A proline sits in a short loop of 50S ribosomal protein L22, flanked by leucines and close to a helix that presents both glutamates and small alanines. This patch, on a protein from candidate phyla bacteria, is the site for an antibody Fv. The structures and binding effects described here are computed estimates, and only experiments could confirm them.

Target: MESFAYQKYLRISSKKLVRLVSPLRGTSVEEALAAMQQLPSPHTNLVAKAIKSAYANLKVKKEEDISEKDAIIKSVIVEQSFRLKRLNPRARGRRDIIHRRFSHLKCVVTDEVSSNR

Starting Fv: VH: DVQLQESGPSLVKPSQTLSLTCSVTGDSIRGHFWSWIRKFPGNRLEYMGFVFNEDMSRYNPSLKSRISITRDTSKNQYYLDLNSVTTEDTATYYCANGLLSYWGQGTLVTVSA VL: DIVLTQSPATLSVTPGNSVSLSCRASQSIRNYLHWYQQKSHESPRLLIKYATTLESGIPSRFSGSGSGTDFTLSINSVETEDFGMYFCQQTYKWPSTFGGGTKLEIK

Backbone model:
Amino acid sequence: MESFAYQKYLRISSKKLVRLVSPLRGTSVEEALAAMQQLPSPHTNLVAKAIKSAYANLKVKKEEDISEKDAIIKSVIVEQSFRLKRLNPRARGRRDIIHRRFSHLKCVVTDEVSSNR
Amino acid sequence: DVQLQESGPSLVKPSQTLSLTCSVTGDSIRGHFWSWIRKFPGNRLEYMGFVFNEDMSRYNPSLKSRISITRDTSKNQYYLDLNSVTTEDTATYYCANGLLSYWGQGTLVTVSA
Amino acid sequence: DIVLTQSPATLSVTPGNSVSLSCRASQSIRNYLHWYQQKSHESPRLLIKYATTLESGIPSRFSGSGSGTDFTLSINSVETEDFGMYFCQQTYKWPSTFGGGTKLEIK
């Protein structure tokens, strides 16, 4: 049994988000949330929210309480979204552009253990 | 069936670097975070820090940048380096997983002239 | 840093009696409080996580309660293998910290 959560328009570049989530595949929800609690915010809060949502959805789909240690992160998929251009108010003649990068995150959790992890 | 084992010197002179190795068996260290904890004489425990991957570690501020925790996934080991030790660094050092549900047996390190 | 104050420092008990050990935090740590046992010449062993959740393999005579700043570890009908040191730990705010410990000894 598996379920997922999809978080769109996260204010983090896809490169930074991939680095944060790539170690999480095959870990329990319990361990992943503990790691996110102890790492510096705010990027870890975004990841923790996605994990919690996917886990909650799994509990709803199963219609039973499954322990966080028994729920396994099956996959974490990062997609690059658009960039938002922002003009920096500065001196005339040259305009500074600040890019705001966004990403999408899909977190899939399962109650089944993968033998290849 | 996860097992952790500390190894390294039991005696270190003041001003030297204390270097310890934690060998992990029964699981890969990849995809987990790994901790060092020490216990001083008098039963005081200190959480020293952890490593999550090469770019993600966090250290107790009490160690004033003297500490480095690193890992080598090809050897399934992670390491503690503590610089400029003093007699106040005499303690039993433990490696443990991030949840502190698996601990090594501990190794006593004495800092003495 | 969040200070965890454990009391009493030493607790003497006759096997078969029940005891309660206290851990008080200097500020709210919600339920991010964990309990460990350390017997002589052994590594610490996780007993209770998140204030109330019993770790797998730990006897049901151990229980945890509390939230916020006041936490209690209870041992119903203490057995001879229960004597040793007990520590609380918070993981709410970096750096993680431990209490000073309570020694449980035979009366």
């Amino acid at each position: 049994m598996e379920s997922f959560a999809y978080q769109k328009y996260l204010r983090i570049s896809s490169k930074k988000l991939v680095r944060l989530v790539s170690p999480l595949r095959g870990t329990s929800v319990e361990e992943a949330l503990a790691a996110m609690q102890q790492l510096p915010s705010p990027h870890t809060n975004l990841v923790a929210k996605a994990i919690k949502s996917a886990y909650a959805n799994l509990k709803v789909k199963k219609e039973e309480d499954i322990s966080e240690k028994d729920a396994i992160i099956k996959s974490v998929i990062v997609e690059q979204s658009f960039r938002l251009k922002r003009l920096n108010p500065r001196a005339r003649g040259r305009r500074d552009i600040i890019h705001r990068r966004f990403s999408h995150l899909k977190c899939v959790v399962t109650d089944e253990v993968s033998s290849n992890r | 069936d996860v097992q952790l084992q500390e190894s390294g010197p039991s005696l270190v002179k003041p001003s030297q670097t204390l270097s310890l190795t934690c060998s992990v068996t029964g699981d890969s260290i990849r995809g987990h975070f790994w901790s060092w904890i020490r216990k001083f004489p008098g039963n005081r425990l200190e959480y020293m820090g952890f490593v999550f991957n090469e770019d993600m570690s966090r250290y107790n501020p009490s160690l004033k940048s003297r500490i480095s925790i690193t890992r080598d996934t090809s050897k399934n080991q992670y390491y503690l380096d503590l610089n400029s030790v003093t007699t106040e660094d005499t303690a039993t050092y433990y490696c443990a997983n991030g949840l502190l549900s698996y601990w090594g047996q501990g190794t006593l390190v004495t800092v003495s002239a | 840093d969040i200070v965890l104050t454990q009391s009493p420092a030493t607790l003497s008990v006759t096997p078969g009696n029940s005891v309660s050990l206290s851990c008080r935090a200097s500020q709210s740590i919600r339920n991010y409080l964990h309990w460990y046992q350390q017997k002589s010449h052994e590594s610490p062993r996780l007993l209770i996580k998140y204030a109330t959740t019993l770790e797998s393999g730990i006897p049901s005579r151990f229980s945890g309660s509390g939230s916020g700043t006041d936490f209690t570890l209870s041992i119903n009908s203490v057995e001879t293998e229960d004597f040793g040191m007990y520590f609380c730990q918070q993981t709410y705010k970096w750096p993680s910290t431990f209490g000073g410990g309570t020694k449980l000894e035979i009366k």

Numbering runs sequentially along each chain, not by an antibody scheme. Binder residues are marked heavy or light, and unmarked residues belong to the target. Each mutant is compared with the reference, the best design so far.

Heavy F33W, in CDR-H1, is predicted to boost binding. Heavy Phe33 lies against helix residues Glu31, Ala34 and Ala35. Tryptophan still covers the alanines, reaches Gln38 and hydrogen bonds to the Glu31 backbone. Nearby, heavy His32 gains a backbone hydrogen bond with Pro23 and contact with Thr27, while heavy Phe52 meets Leu20. The small alanines probably leave room for the broader ring. This mutant becomes the reference.

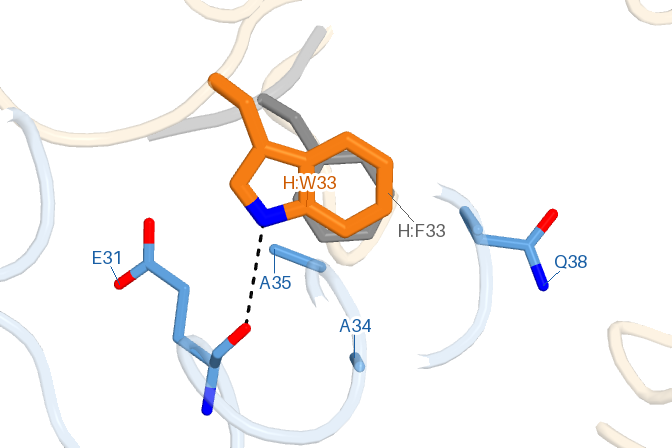
Heavy F33W beside Glu31, Ala34, Ala35 and Gln38, with the old side chain gray, the new one orange and target residues blue. The close-ups each come from a single predicted structure, whose polar contacts are dashed; the text goes by what most predictions agree on, which may be fewer bonds.

In CDR-H2, heavy M56I is predicted to improve binding. Methionine touches Arg19, Leu20 and Leu39, whereas isoleucine rests on Arg19 and Pro40. Heavy Trp33 loses its hydrogen bond, and heavy Leu99 leaves Glu30. The contacts show no obvious reason for the gain, though a branched side chain may have less flexibility to lose on binding. The mutation is carried forward.

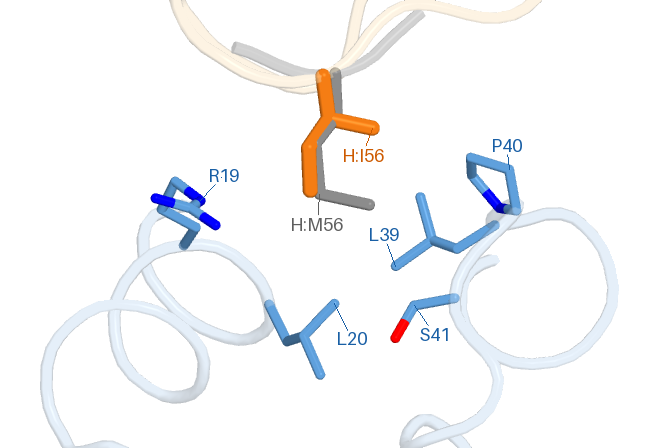
Heavy M56I with Arg19, Leu20, Leu39 and Pro40.

Heavy F50I is predicted to weaken binding sharply. The phenyl ring in CDR-H2 lies against Gln38 and Leu39, but isoleucine only grazes Gln38. Heavy His32 also loses Pro23 and Thr27, and heavy Phe52 trades Leu20 for Ala35. Hydrophobicity alone seems insufficient here without the ring's reach. Heavy Phe50 stays.

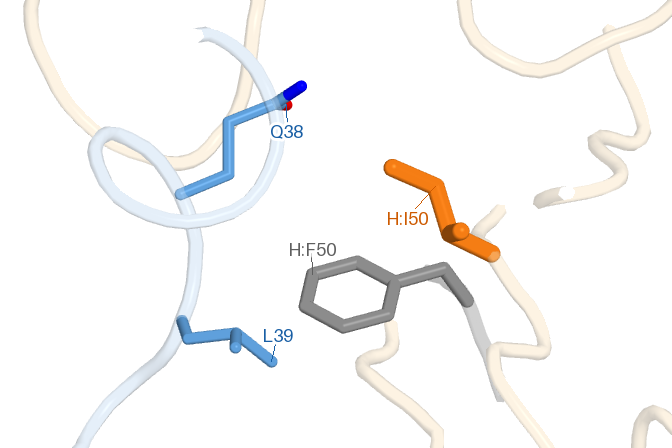
Heavy F50I next to Gln38 and Leu39.

Further along CDR-H2, heavy R58M is predicted to diminish binding. Arginine hydrogen bonds to the Gln38 backbone and leans on Pro40, and methionine preserves only the proline contact. Heavy His32 again leaves Pro23 and Thr27, although light Tyr32 gains a hydrogen bond to Gln37. A free carbonyl at the end of the helix likely favors a donor, which methionine lacks. The reference is unchanged.

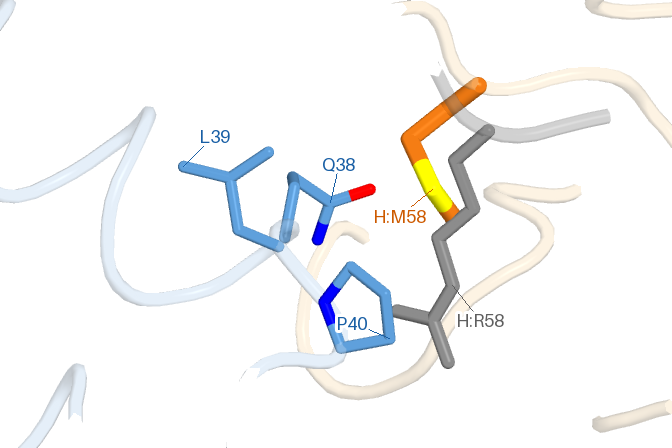
Heavy R58M near Gln38, Leu39 and Pro40.

Heavy N53L is predicted to impair binding. This CDR-H2 asparagine hydrogen bonds to Ser22 and the Arg19 backbone. Leucine, similar in size but nonpolar, settles against Pro23 instead. Heavy Asp55 and heavy Ile56 lose their close fit with Arg19, and heavy Phe52 leaves Leu20, suggesting that the amide helps position the loop. Asparagine is retained.

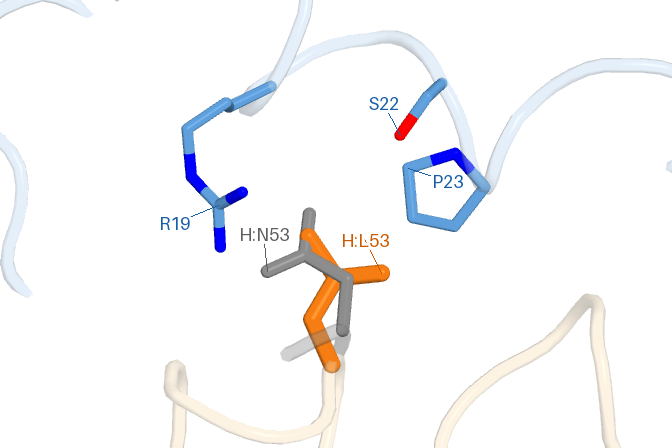
Heavy N53L with Arg19, Ser22 and Pro23.

Back in CDR-H1, heavy G31T is predicted to strengthen binding. Glycine just brushes Pro23, while threonine extends that faint contact to Arg25, Gly26 and Thr27. No firm interaction appears, so the explanation is uncertain: threonine may fill a little space along the target loop or restrain the binder's backbone. This mutant is the new reference.

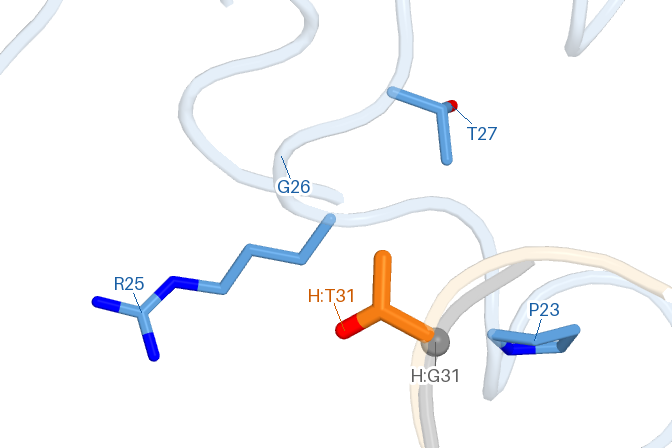
Heavy G31T alongside Pro23, Arg25, Gly26 and Thr27.

The neighboring mutation, heavy H32F, is predicted to diminish binding greatly. Phenylalanine keeps the backbone hydrogen bond with Pro23 and still lies against Thr27 and Glu31, but it cannot reproduce histidine's hydrogen bond to Glu31. Leaving a carboxylate beside a nonpolar ring without that partner probably carries a high cost. The mutation is dropped.

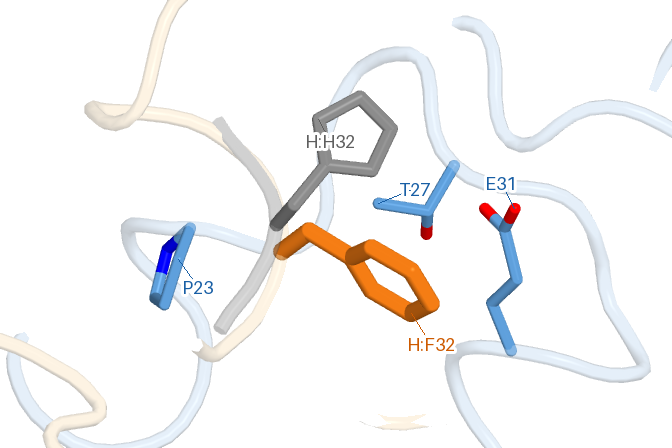
Heavy H32F beside Pro23, Thr27 and Glu31.

With heavy D55E, predicted binding is essentially unchanged. Aspartate in CDR-H2 forms a salt bridge with Arg19, and the longer glutamate stays in contact without forming the bridge. That particular pairing seems to add little, perhaps because water competes for it or because the retained negative charge is enough. The reference keeps aspartate.

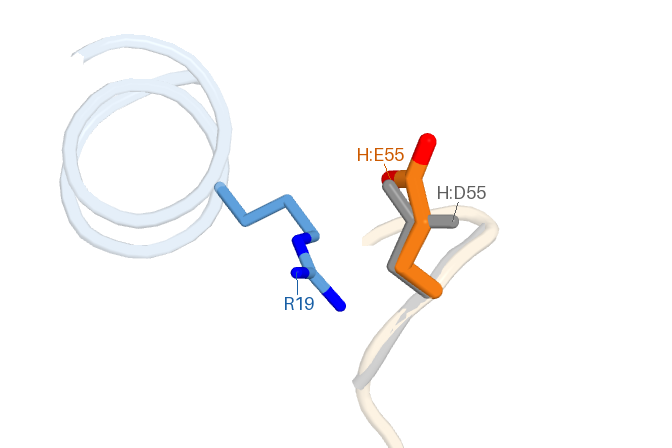
Heavy D55E facing Arg19.

Heavy F52Q is predicted to impair binding severely. Phenylalanine occupies a hydrophobic patch formed by Leu20, Pro23, Leu24 and Leu39, of which glutamine reaches only Pro23. Heavy Asn53 also loses its hydrogen bonds, and heavy Phe50 loses Gln38. A polar amide appears poorly suited to covering these leucines, and the disturbance spreads along CDR-H2. The mutant is set aside.

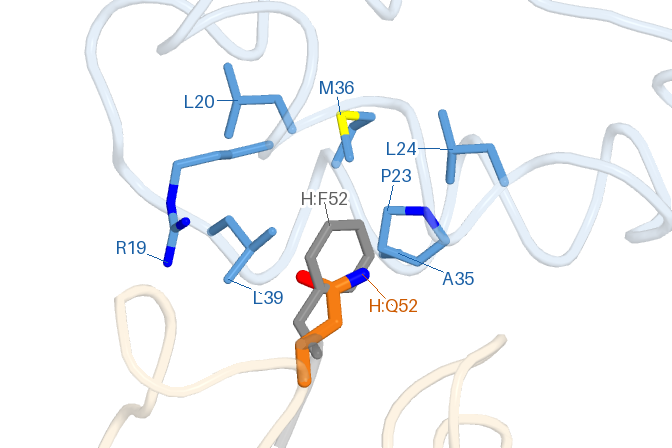
Heavy F52Q among Leu20, Pro23, Leu24 and Leu39.

At the same position, heavy F52L is predicted to weaken binding, though less than glutamine does. Leucine likewise retains only Pro23. Heavy Ile56 shifts from Arg19 and Pro40 onto Leu20 and Leu39, heavy Trp33 regains its hydrogen bond, and heavy Asn53 loses Ser22. Nonpolar character and this rearrangement may soften the loss, but neither substitute spans the patch. Phenylalanine remains.

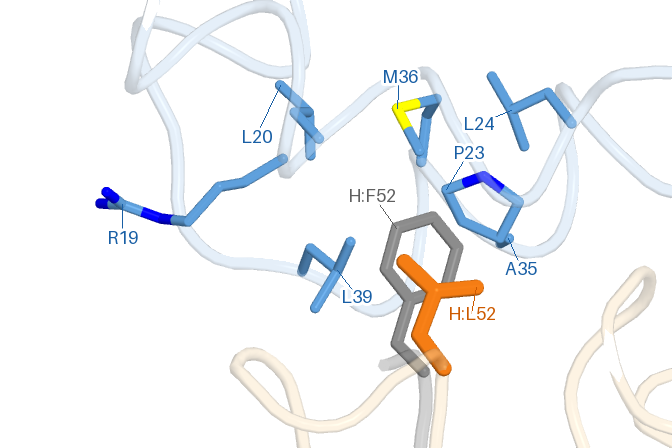
Heavy F52L with Leu20, Pro23, Leu24 and Leu39.

Heavy N53S is predicted to diminish binding. Serine only skims Arg19 and Pro23, without asparagine's hydrogen bonds to the Arg19 backbone and Ser22. Taken with the leucine mutant, this suggests that the position needs both polarity and sufficient length. The reference stands.

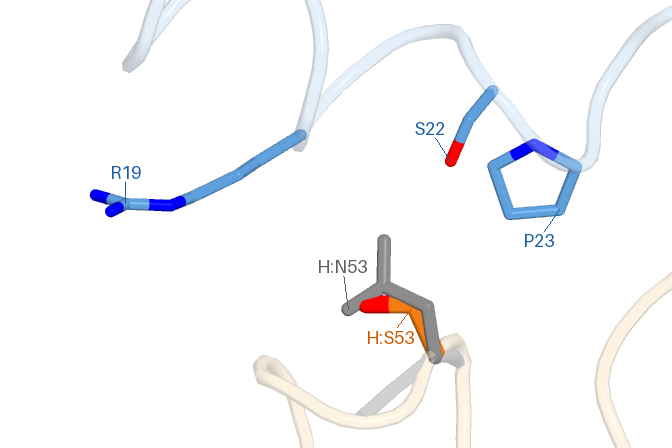
Heavy N53S near Arg19, Ser22 and Pro23.

Returning to CDR-H1, heavy W33L is predicted to impair binding. Leucine holds Ala35 and Gln38 but gives up tryptophan's contacts with Glu31 and Ala34. Heavy His32 loses its hydrogen bond to Glu31, and heavy Asp27 comes close to that like-charged residue. Since phenylalanine also trails tryptophan, broad coverage of the helix seems to matter. Tryptophan is kept.

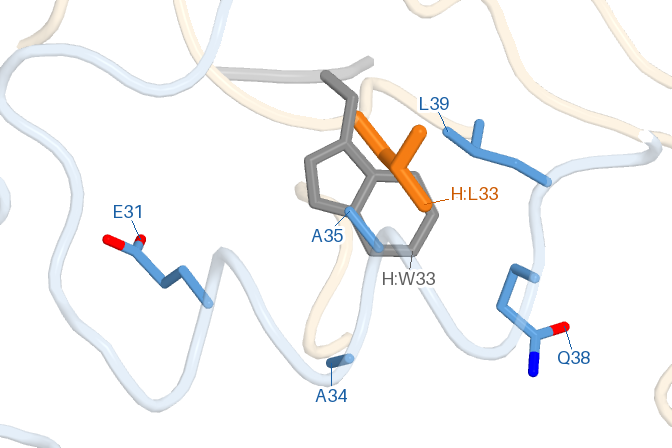
Heavy W33L against Glu31, Ala34, Ala35 and Gln38.

Light K49S, a framework mutation, is predicted to leave binding about the same. Lysine forms a salt bridge with Glu30, whereas serine makes only glancing contact with Glu30 and Lys69. Light Glu55 now pairs with Lys69 but also approaches the negative Glu30. These electrostatic changes may roughly cancel. Lysine stays in the reference.

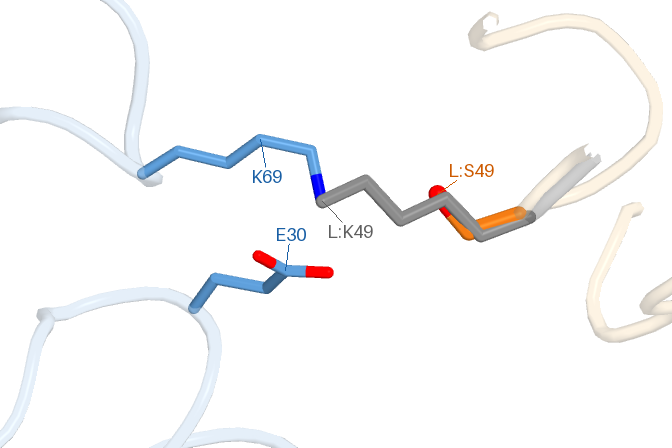
Light K49S near Glu30 and Lys69.

In CDR-L1, light Y32F has little predicted effect on binding. Both rings rest against Gln37, so the tyrosine hydroxyl appears dispensable. The mutation is not adopted.

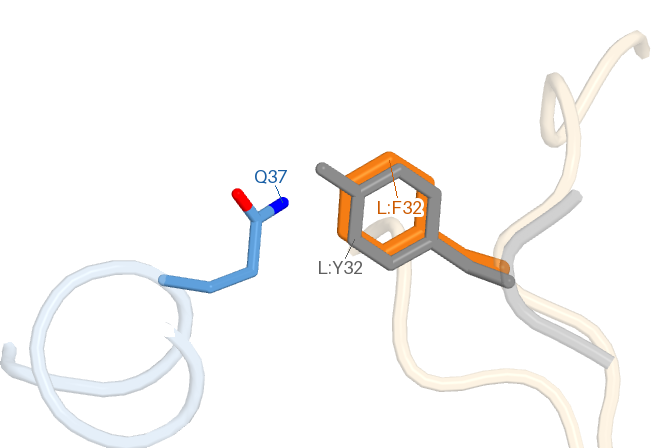
Light Y32F beside Gln37.

Light Y32T is also predicted to be roughly neutral for binding. Threonine gives up most of the ring's contact with Gln37, while the backbone of light Thr91 gains a hydrogen bond to that residue. Either the new bond compensates or the ring contributes little to begin with. Tyrosine is retained.

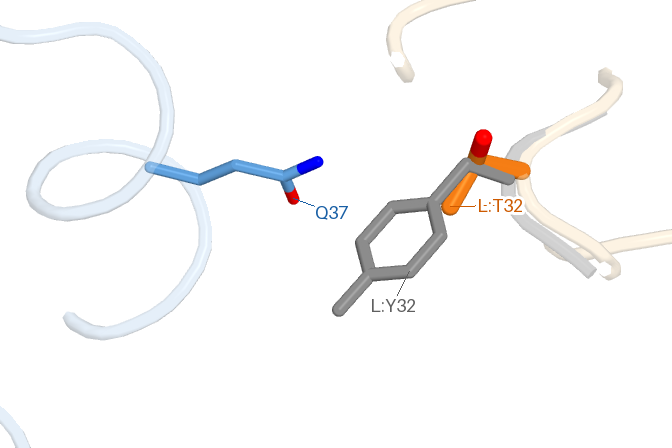
Light Y32T next to Gln37.

The best design overall carries heavy F33W, M56I and G31T, with the light chain unchanged. It is predicted to bind far more strongly than the starting Fv, and its interface is modelled with confidence.

Final Fv: VH: DVQLQESGPSLVKPSQTLSLTCSVTGDSIRTHWWSWIRKFPGNRLEYMGFVFNEDISRYNPSLKSRISITRDTSKNQYYLDLNSVTTEDTATYYCANGLLSYWGQGTLVTVSA VL: DIVLTQSPATLSVTPGNSVSLSCRASQSIRNYLHWYQQKSHESPRLLIKYATTLESGIPSRFSGSGSGTDFTLSINSVETEDFGMYFCQQTYKWPSTFGGGTKLEIK

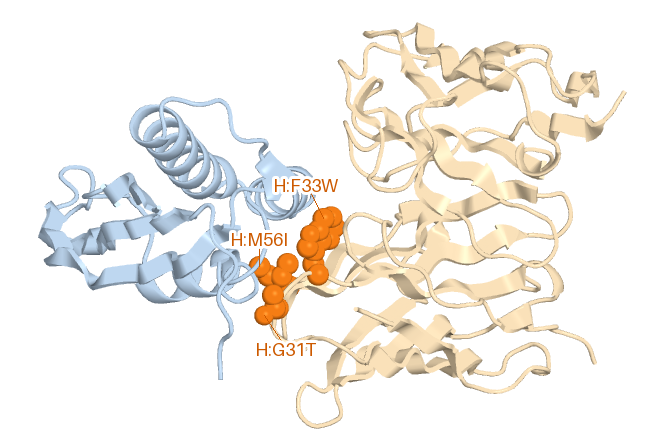
The final complex, with the target pale blue, the binder pale orange and side chains that differ from the start shown as orange spheres.

Against this target, the predictions favor an interface carried mainly by CDR-H1 and CDR-H2, with large aromatic side chains at its center. These are heavy Trp33 over Ala34 and Ala35, heavy Phe50 against Gln38 and Leu39, and heavy Phe52 across Leu20, Pro23, Leu24 and Leu39. Around them, the models prefer well-placed hydrogen bonding groups: heavy His32 for Glu31, heavy Asn53 for Ser22 and the Arg19 backbone, and heavy Arg58 for the Gln38 backbone. Branched side chains are favored at heavy Thr31 and heavy Ile56, for less certain reasons.

Heavy Asp55, light Lys49 and light Tyr32 tolerate the substitutions tried, so a salt bridge or ring contact in a model need not be essential. The predictions argue against replacing the central rings with aliphatic or polar side chains, shortening heavy Asn53, or putting nonpolar groups where the target's glutamate, serine and backbone carbonyls find their hydrogen bonding partners.